User: Which surface of the target, a bacterial VapC45 PIN-like domain protein, does this 90-residue minibinder cover?

Target: MRILLDECAPRPLKRELADYEVCTVVEMGWSGKKNGELLRLMSQEGFTILLTTDQNLRYQQNLQQAGVAVIVLVATSNKLSDLLPLMPDACSVLDKVSPGEVIEVGGS

Starting binder: SPGEPNIFVYIDRNGKRHKIELYDKEMYELIDLIWELEDEIEYIDNNSPELEEYEKLLDEAEEALISGDKAAMKEAKKTLKEAAKKLKQQ

Predicted starting complex, target first:
């Protein structure tokens, strides 16, 4: 399972995903890619999970076709200390999500 | 066109929502430094007087990021690098 962190997901979250192969959009050189192009690149490179903090849900198009599920961390801020407590719940859904799903973790 | 900016909903450290364009290498470097310092201060005693100073520097750096002002971002990067170095010497 390869997990991609988008531009607004803090890179230090990688340590909470130590059992997985994790890259960032920035590390891959994919910054600024439009949603359809990003999903195509993810499919080509074998990424099946997009982890994001962006509640605008820019990535809904063609998720199932790309083989991608989206996990959205919903916190009171993008501050690392507000996001880290959500990571156990995010990890608990990694093996349960299906392509095409957008799953919110936190916030309710 | 290639490199067209993505617009993100960014929730700042005070819970305020912003729409930011995140395509400039300067912005990526600054936000990464913010996150690295936030990670490092997780280990500081909550009663330490130094924690308040680091939180203030982080607030100012985030303000520079949201503003998109290159001079402000360059200064914030320098400040955060100095703070991280000082923290590691403790």
């Amino acid at each position: 399972m390869r997990i991609l962190l988008d531009e607004c997901a803090p890179r230090p979250l990688k340590r909470e995903l130590a059992d997985y192969e994790v890259c960032t959009v920035v590390e891959m050189g994919w910054s600024g890619k439009k949603n359809g192009e990003l999903l195509r690149l993810m499919s080509q490179e074998g990424f099946t999970i997009l982890l994001t903090t962006d509640q605008n849900l820019r990535y809904q198009q063609n998720l199932q076709q790309a083989g991608v599920a989206v996990i959205v961390l919903v916190a009171t801020s993008n501050k690392l200390s507000d996001l880290l407590p959500l990571m156990p719940d995010a990890c608990s859904v990694l093996d349960k999500v299906s392509p095409g799903e957008v799953i919110e973790v936190g916030g309710s | 066109s290639p490199g067209e900016p993505n617009i993100f909903v960014y929730i700042d450290r005070n819970g305020k929502r912003h729409k930011i364009e995140l395509y400039d290498k300067e912005m990526y470097e600054l936000i990464d430094l913010i996150w690295e310092l936030e990670d490092e201060i997780e280990y500081i005693d909550n009663n330490s007087p130094e924690l308040e100073e680091y939180e203030k520097l982080l607030d100012e750096a985030e303000e520079a990021l949201i503003s998109g002002d290159k001079a402000a971002m360059k200064e914030a990067k320098k400040t955060l690098k100095e703070a991280a170095k000082k923290l590691k010497q403790q």

Reply: It covers a patch of loops and helices. The binder's first strand runs past the target's Glu7, Asp54 and Asn78, while its first helix lies across the target's Pro12 and Leu80, near the positive Arg11, Arg15 and Lys79. All structures and binding effects here come from computation, not measurement.

User: Is the p.Glu38Asp variant a weaker or stronger partner for the target?

Reply: Much weaker, the prediction suggests. Glu38, in the binder's first helix, rests against the target's Lys79 and Leu80 and hydrogen-bonds to the Leu80 backbone. Aspartate keeps the charge but is one carbon shorter, so it may struggle to reach here. The variant has no reliable modelled placement, and the starting design remains the current lead.

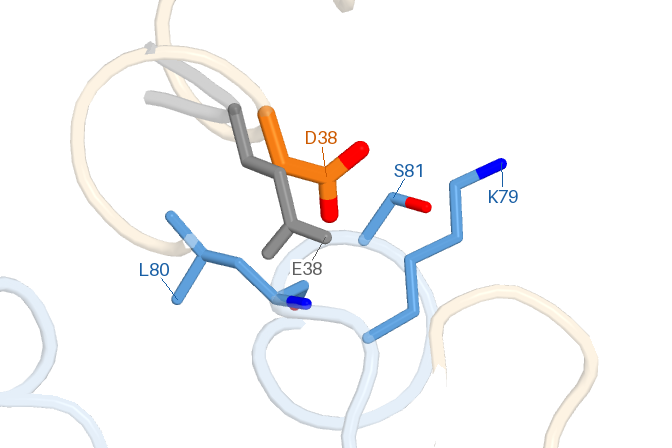
The binder's p.Glu38Asp is overlaid on the earlier pose near Lys79, Leu80 and Ser81, with the old side chain gray, the new one orange and target residues blue. Dashes in these pictures mark polar contacts in a single prediction; some don't hold up in repeat predictions, and the text doesn't count them.

User: Does p.Asp39Val weaken the binder's hold on the target?

Reply: Yes, the predicted loss is large. The neighboring Asp39 forms a salt bridge with the target's Arg15 and touches its Pro12 and Leu80. Valine is nonpolar and cannot pair with arginine, which plausibly explains why no convincing complex emerges.

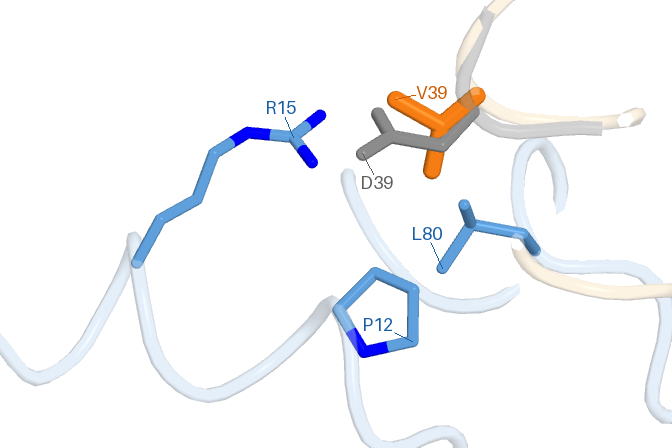
The p.Asp39Val substitution is overlaid on the earlier pose beside target Pro12, Arg15 and Leu80.

User: What does p.Arg17Val do to binding strength?

Reply: Predicted strength falls sharply, and the binder's position becomes uncertain. Arg17, on its second strand, only grazes the target's Gln55, so the contacts do not explain a loss this large.

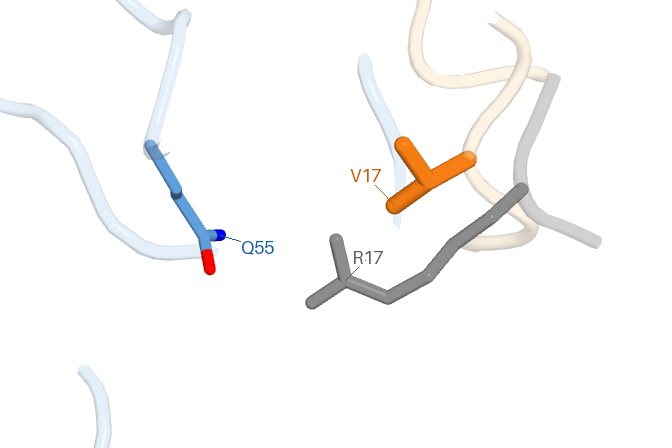
The p.Arg17Val substitution is overlaid on the earlier pose near target Gln55.

User: Were the binder to carry p.Val9Pro, how would it fare against the current lead?

Reply: Likely better, so this variant becomes the current lead. Val9, on the first strand, makes a backbone hydrogen bond to the target's Asp54 and leans on its Asn56. Proline gives up both and nestles against Asp54. Elsewhere, the binder's Tyr28 gains a hydrogen bond to target Glu7, while its Phe8 loses touch with Asp54 and its Leu22 with Glu7. Proline's ring restricts the backbone and may hold the strand in a suitable shape.

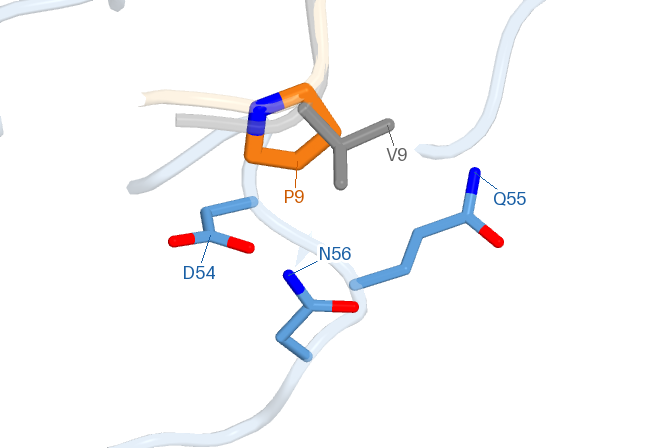
The p.Val9Pro substitution is shown with target Asp54, Gln55 and Asn56.

User: Which way does p.Glu55Trp shift affinity?

Reply: Steeply downward, in the prediction. Glu55, on the binder's second helix, forms a salt bridge with the target's Lys79. Tryptophan removes that charge and adds a bulky ring, and either could be why the variant finds no dependable fit.

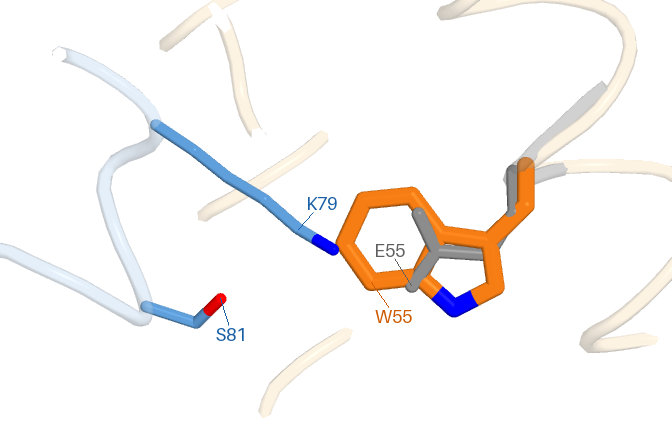
The p.Glu55Trp substitution is overlaid on the earlier pose near target Lys79 and Ser81.

User: Does p.Phe8Gln/p.Glu38Asp give a weaker or stronger partner?

Reply: A far weaker one is predicted, with no trustworthy pose. The binder's Phe8 lies against target Glu7 and Cys8, and glutamine replaces its ring with a polar amide. The other substitution again shortens the acid that bonds to target Leu80. This round cannot separate their effects.

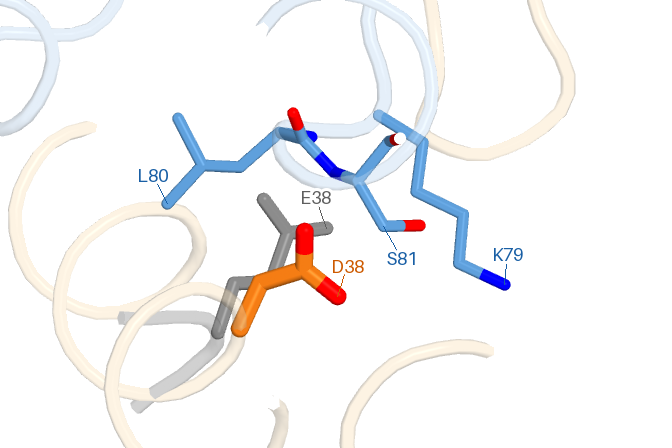
The p.Glu38Asp substitution is overlaid on the earlier pose beside target Lys79, Leu80 and Ser81.

User: Does p.Glu4Gln make it a weaker binder?

Reply: No, predicted binding is about the same. Glu4, in the binder's opening loop, starts out salt-bridged to the target's Lys34 but only brushes it in the current lead. Glutamine makes no lasting contact, and the binder's Ile11 picks up one with target Thr76. The charge seems dispensable, and the substitution is not carried forward.

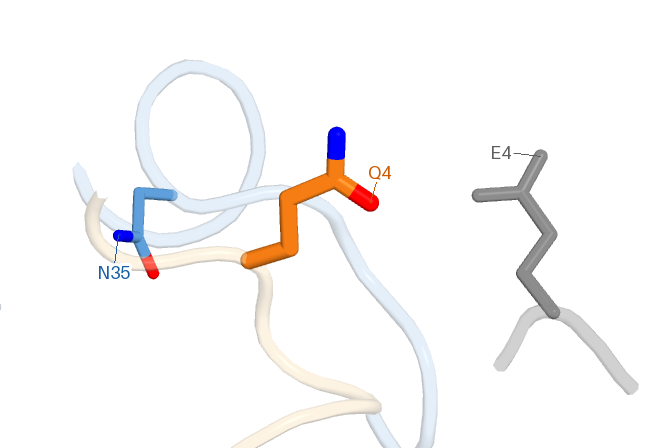
The p.Glu4Gln substitution is shown near target Asn35, with the old binder overlaid on the new pose.

User: How does p.Glu38Asp alone affect binding strength, now that the binder has Pro9?

Reply: Computed strength drops heavily, again without a credible complex. Glu38 still holds the target's Lys79 and Leu80 in the current lead, and Pro9 apparently does not compensate for shortening it. This substitution could therefore account for the loss in round six by itself.

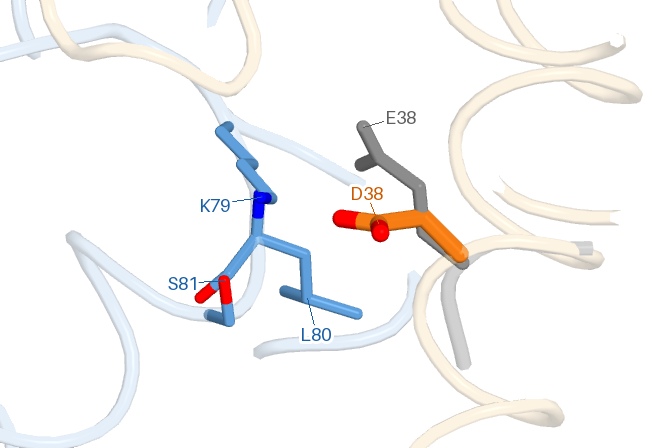
The p.Glu38Asp substitution is overlaid on the earlier pose next to target Lys79, Leu80 and Ser81.

User: How would p.Tyr10Leu/p.Arg13Asp compare with the current lead?

Reply: Likely far worse. The binder's Tyr10 sits against target Asn78, and Arg13, in the loop after that strand, lies along target Lys79 despite their shared positive charge. Aspartate might seem a better match for lysine, yet the variant has no well-defined placement. Losing the aromatic ring, the long arginine chain or both could be responsible.

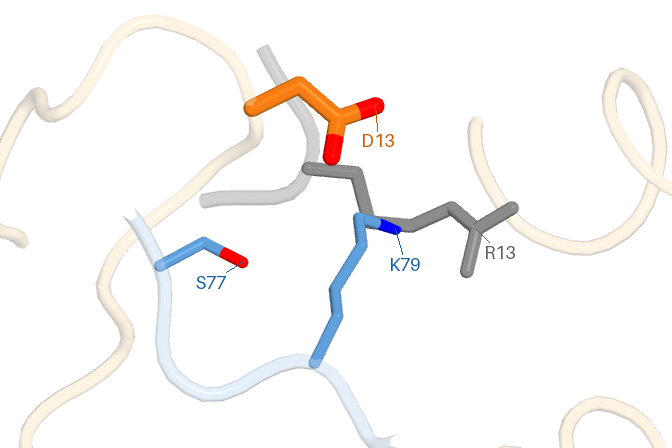
The p.Arg13Asp substitution is shown with target Ser77 and Lys79.

User: In which direction does p.Arg13His move affinity?

Reply: Downward, by a wide predicted margin, leaving the pose unresolved. Mostly neutral histidine should ease repulsion from the target's Lys79, but like aspartate it is shorter than arginine. Both results fit the idea that arginine's reach and packing outweigh its awkward charge.

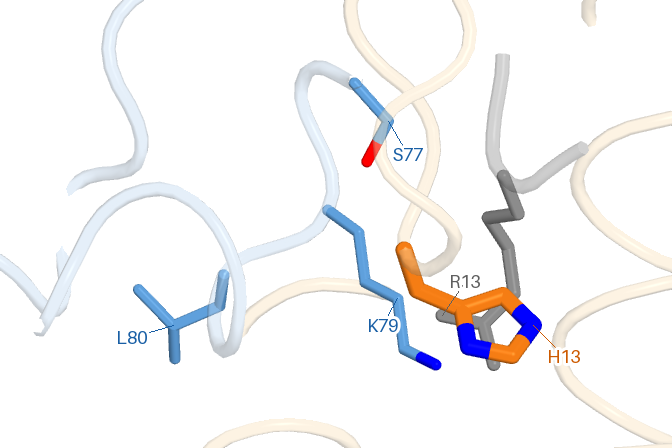
The p.Arg13His substitution is overlaid on the earlier pose near target Ser77, Lys79 and Leu80.

User: Is p.Glu38Asp/p.Glu42Leu a weaker or stronger partner?

Reply: Stronger, by prediction, and both substitutions enter the current lead. Asp38 keeps the packing and hydrogen bond with target Leu80 but lets go of Lys79. One helical turn along, the binder's Glu42 touches target Ser81 and Leu84, whereas Leu42 settles on Leu80 and Ser81. At target Asn78, the binder's Tyr10 trades packing for a hydrogen bond, and the backbone-to-backbone bond passes from its Ile11 to its Asp12. Its Trp35 also gains contact with target Arg11.

Since p.Glu38Asp alone fares so poorly on the same lead, Leu42 makes the difference, perhaps by giving Leu80 a hydrophobic partner that steadies the helix against the target. Whether Asp38 itself helps is unknown.

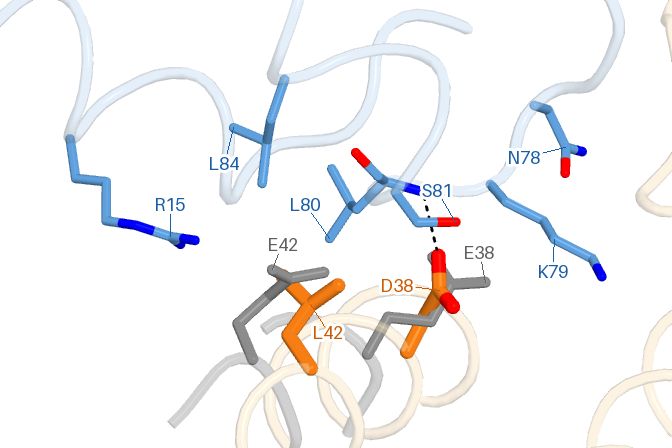
The p.Glu38Asp/p.Glu42Leu pair is shown with target Arg15, Asn78, Lys79, Leu80, Ser81 and Leu84.

User: Does p.Phe8Gln on its own weaken this binder?

Reply: No, it is predicted to bind more strongly, and it becomes the current lead. At this stage Phe8 touches the target's Glu7, Cys8 and Asp54. Glutamine keeps the first two contacts and adds a hydrogen bond to Glu7, suggesting that an amide suits this acidic spot better than a nonpolar ring. The binder's Asn6 also bonds to Glu7, its Leu22 returns to that residue, and its Pro5 backbone bonds to target Lys34, though its Tyr28 leaves target Ser31.

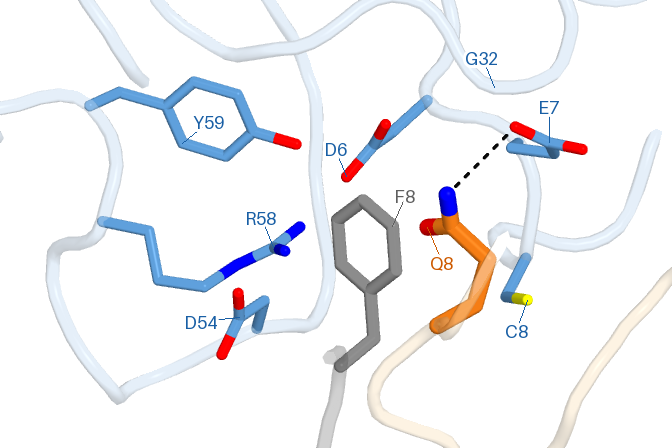
The p.Phe8Gln substitution is shown among target residues including Glu7, Cys8, Gly32, Asp54 and Arg58.

User: What is the impact of p.Asp32Ser on binding strength?

Reply: A large decrease is predicted, with no secure docking. Asp32, on the binder's first helix, forms a salt bridge with the target's Arg11. Serine is small and uncharged, and the binder's Glu36, which pairs with the same arginine, apparently cannot make up the loss.

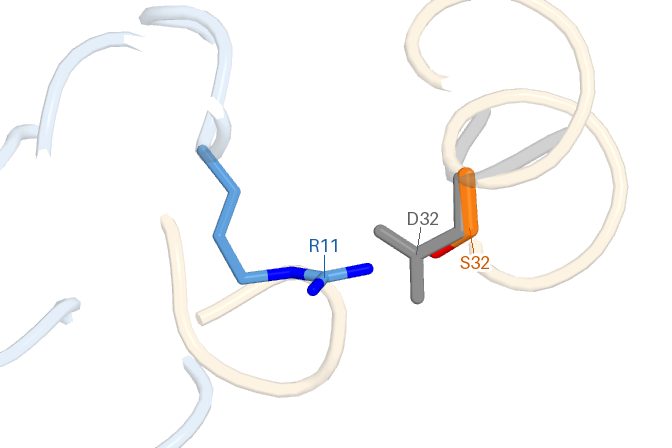
The p.Asp32Ser substitution is overlaid on the earlier pose beside target Arg11.

User: With p.Asp39Asn, how would the binder do relative to the current lead?

Reply: Likely much worse, and its placement is unclear. Asparagine is nearly aspartate's size and could in principle still touch the target's Pro12 and Leu80, but it cannot form the salt bridge to Arg15. Together with the valine result, this points to the negative charge as what matters.

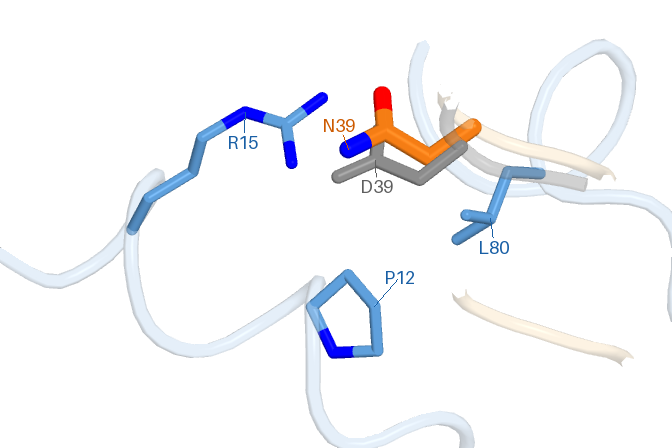
The p.Asp39Asn substitution is overlaid on the earlier pose near target Pro12, Arg15 and Leu80.

User: Which way does p.Glu55Tyr/p.Glu62Thr push affinity?

Reply: Far down, according to the prediction, which yields no firm pose. Both positions are on the binder's second helix, where Glu55 pairs with target Lys79 and Glu62 hydrogen-bonds to target Asn78. Tyrosine lacks the charge, and threonine may lack the reach. The loss echoes that with tryptophan at position 55, but neither substitution can be blamed alone.

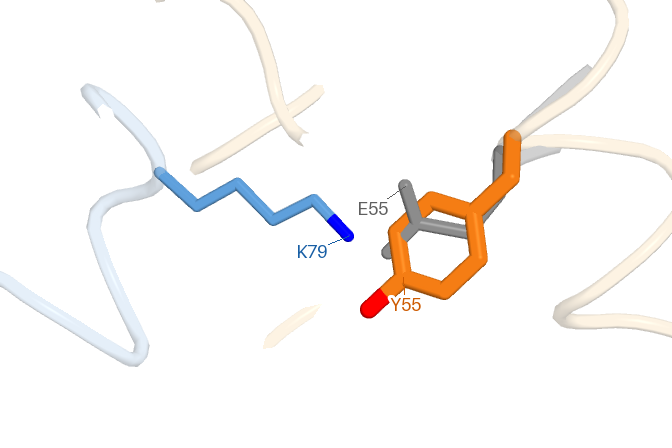
The p.Glu55Tyr substitution is overlaid on the earlier pose beside target Lys79.

User: Is the p.Leu22Phe variant a weaker or stronger partner?

Reply: Apparently neither, as predicted binding barely moves. Leu22, in a binder loop, touches target Glu7, while phenylalanine touches Cys8 instead, and the bond from the binder's Pro5 to target Lys34 disappears. The position seems to tolerate either hydrophobic residue, and the current lead keeps leucine.

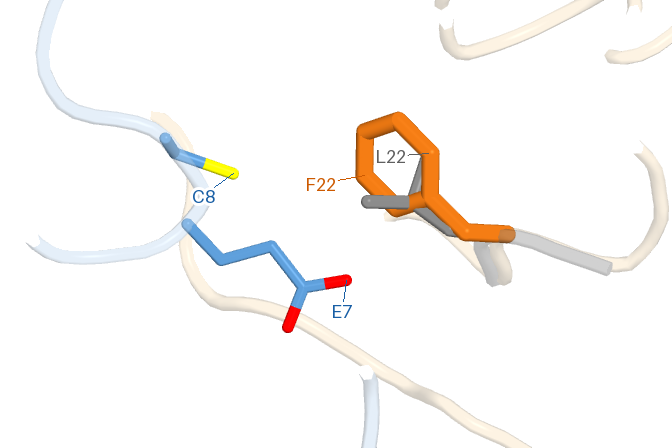
The p.Leu22Phe substitution is shown with target Glu7 and Cys8.

User: Which design is best overall, and what does this target want from a binder?

Reply: The best carries p.Phe8Gln/p.Val9Pro/p.Glu38Asp/p.Glu42Leu. It has a confidently modelled interface and is predicted to bind far better than the starting design.

Final binder: SPGEPNIQPYIDRNGKRHKIELYDKEMYELIDLIWELDDEILYIDNNSPELEEYEKLLDEAEEALISGDKAAMKEAKKTLKEAAKKLKQQ

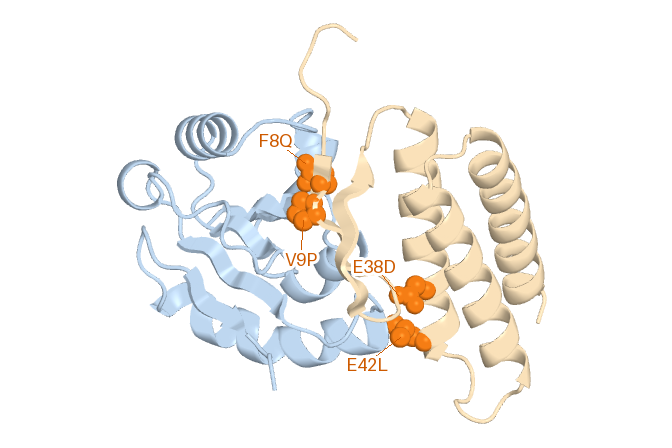
The whole final complex is shown with the target pale blue, the binder pale orange and the side chains that differ from the start as orange spheres.

The predictions favor acids facing the target's positive residues: binder Asp32 at Arg11, Asp39 at Arg15 and Glu55 at Lys79. They favor hydrophobic Leu42 against target Leu80, and on the binder's first strand, polar Gln8 at target Glu7 and rigid Pro9 at target Asp54. The binder's Trp35 covers target residues 8 to 12, and its residues 10 to 12 hold target Asn78, although none of these is tested alone.

They argue against neutralizing those three acids, shortening the binder's Glu38 without Leu42, or replacing its Arg13 with a shorter residue just to relieve a charge clash. Valine in place of its Arg17 is also disfavored, for unclear reasons, while binder positions 4 and 22 tolerate the mild changes tried.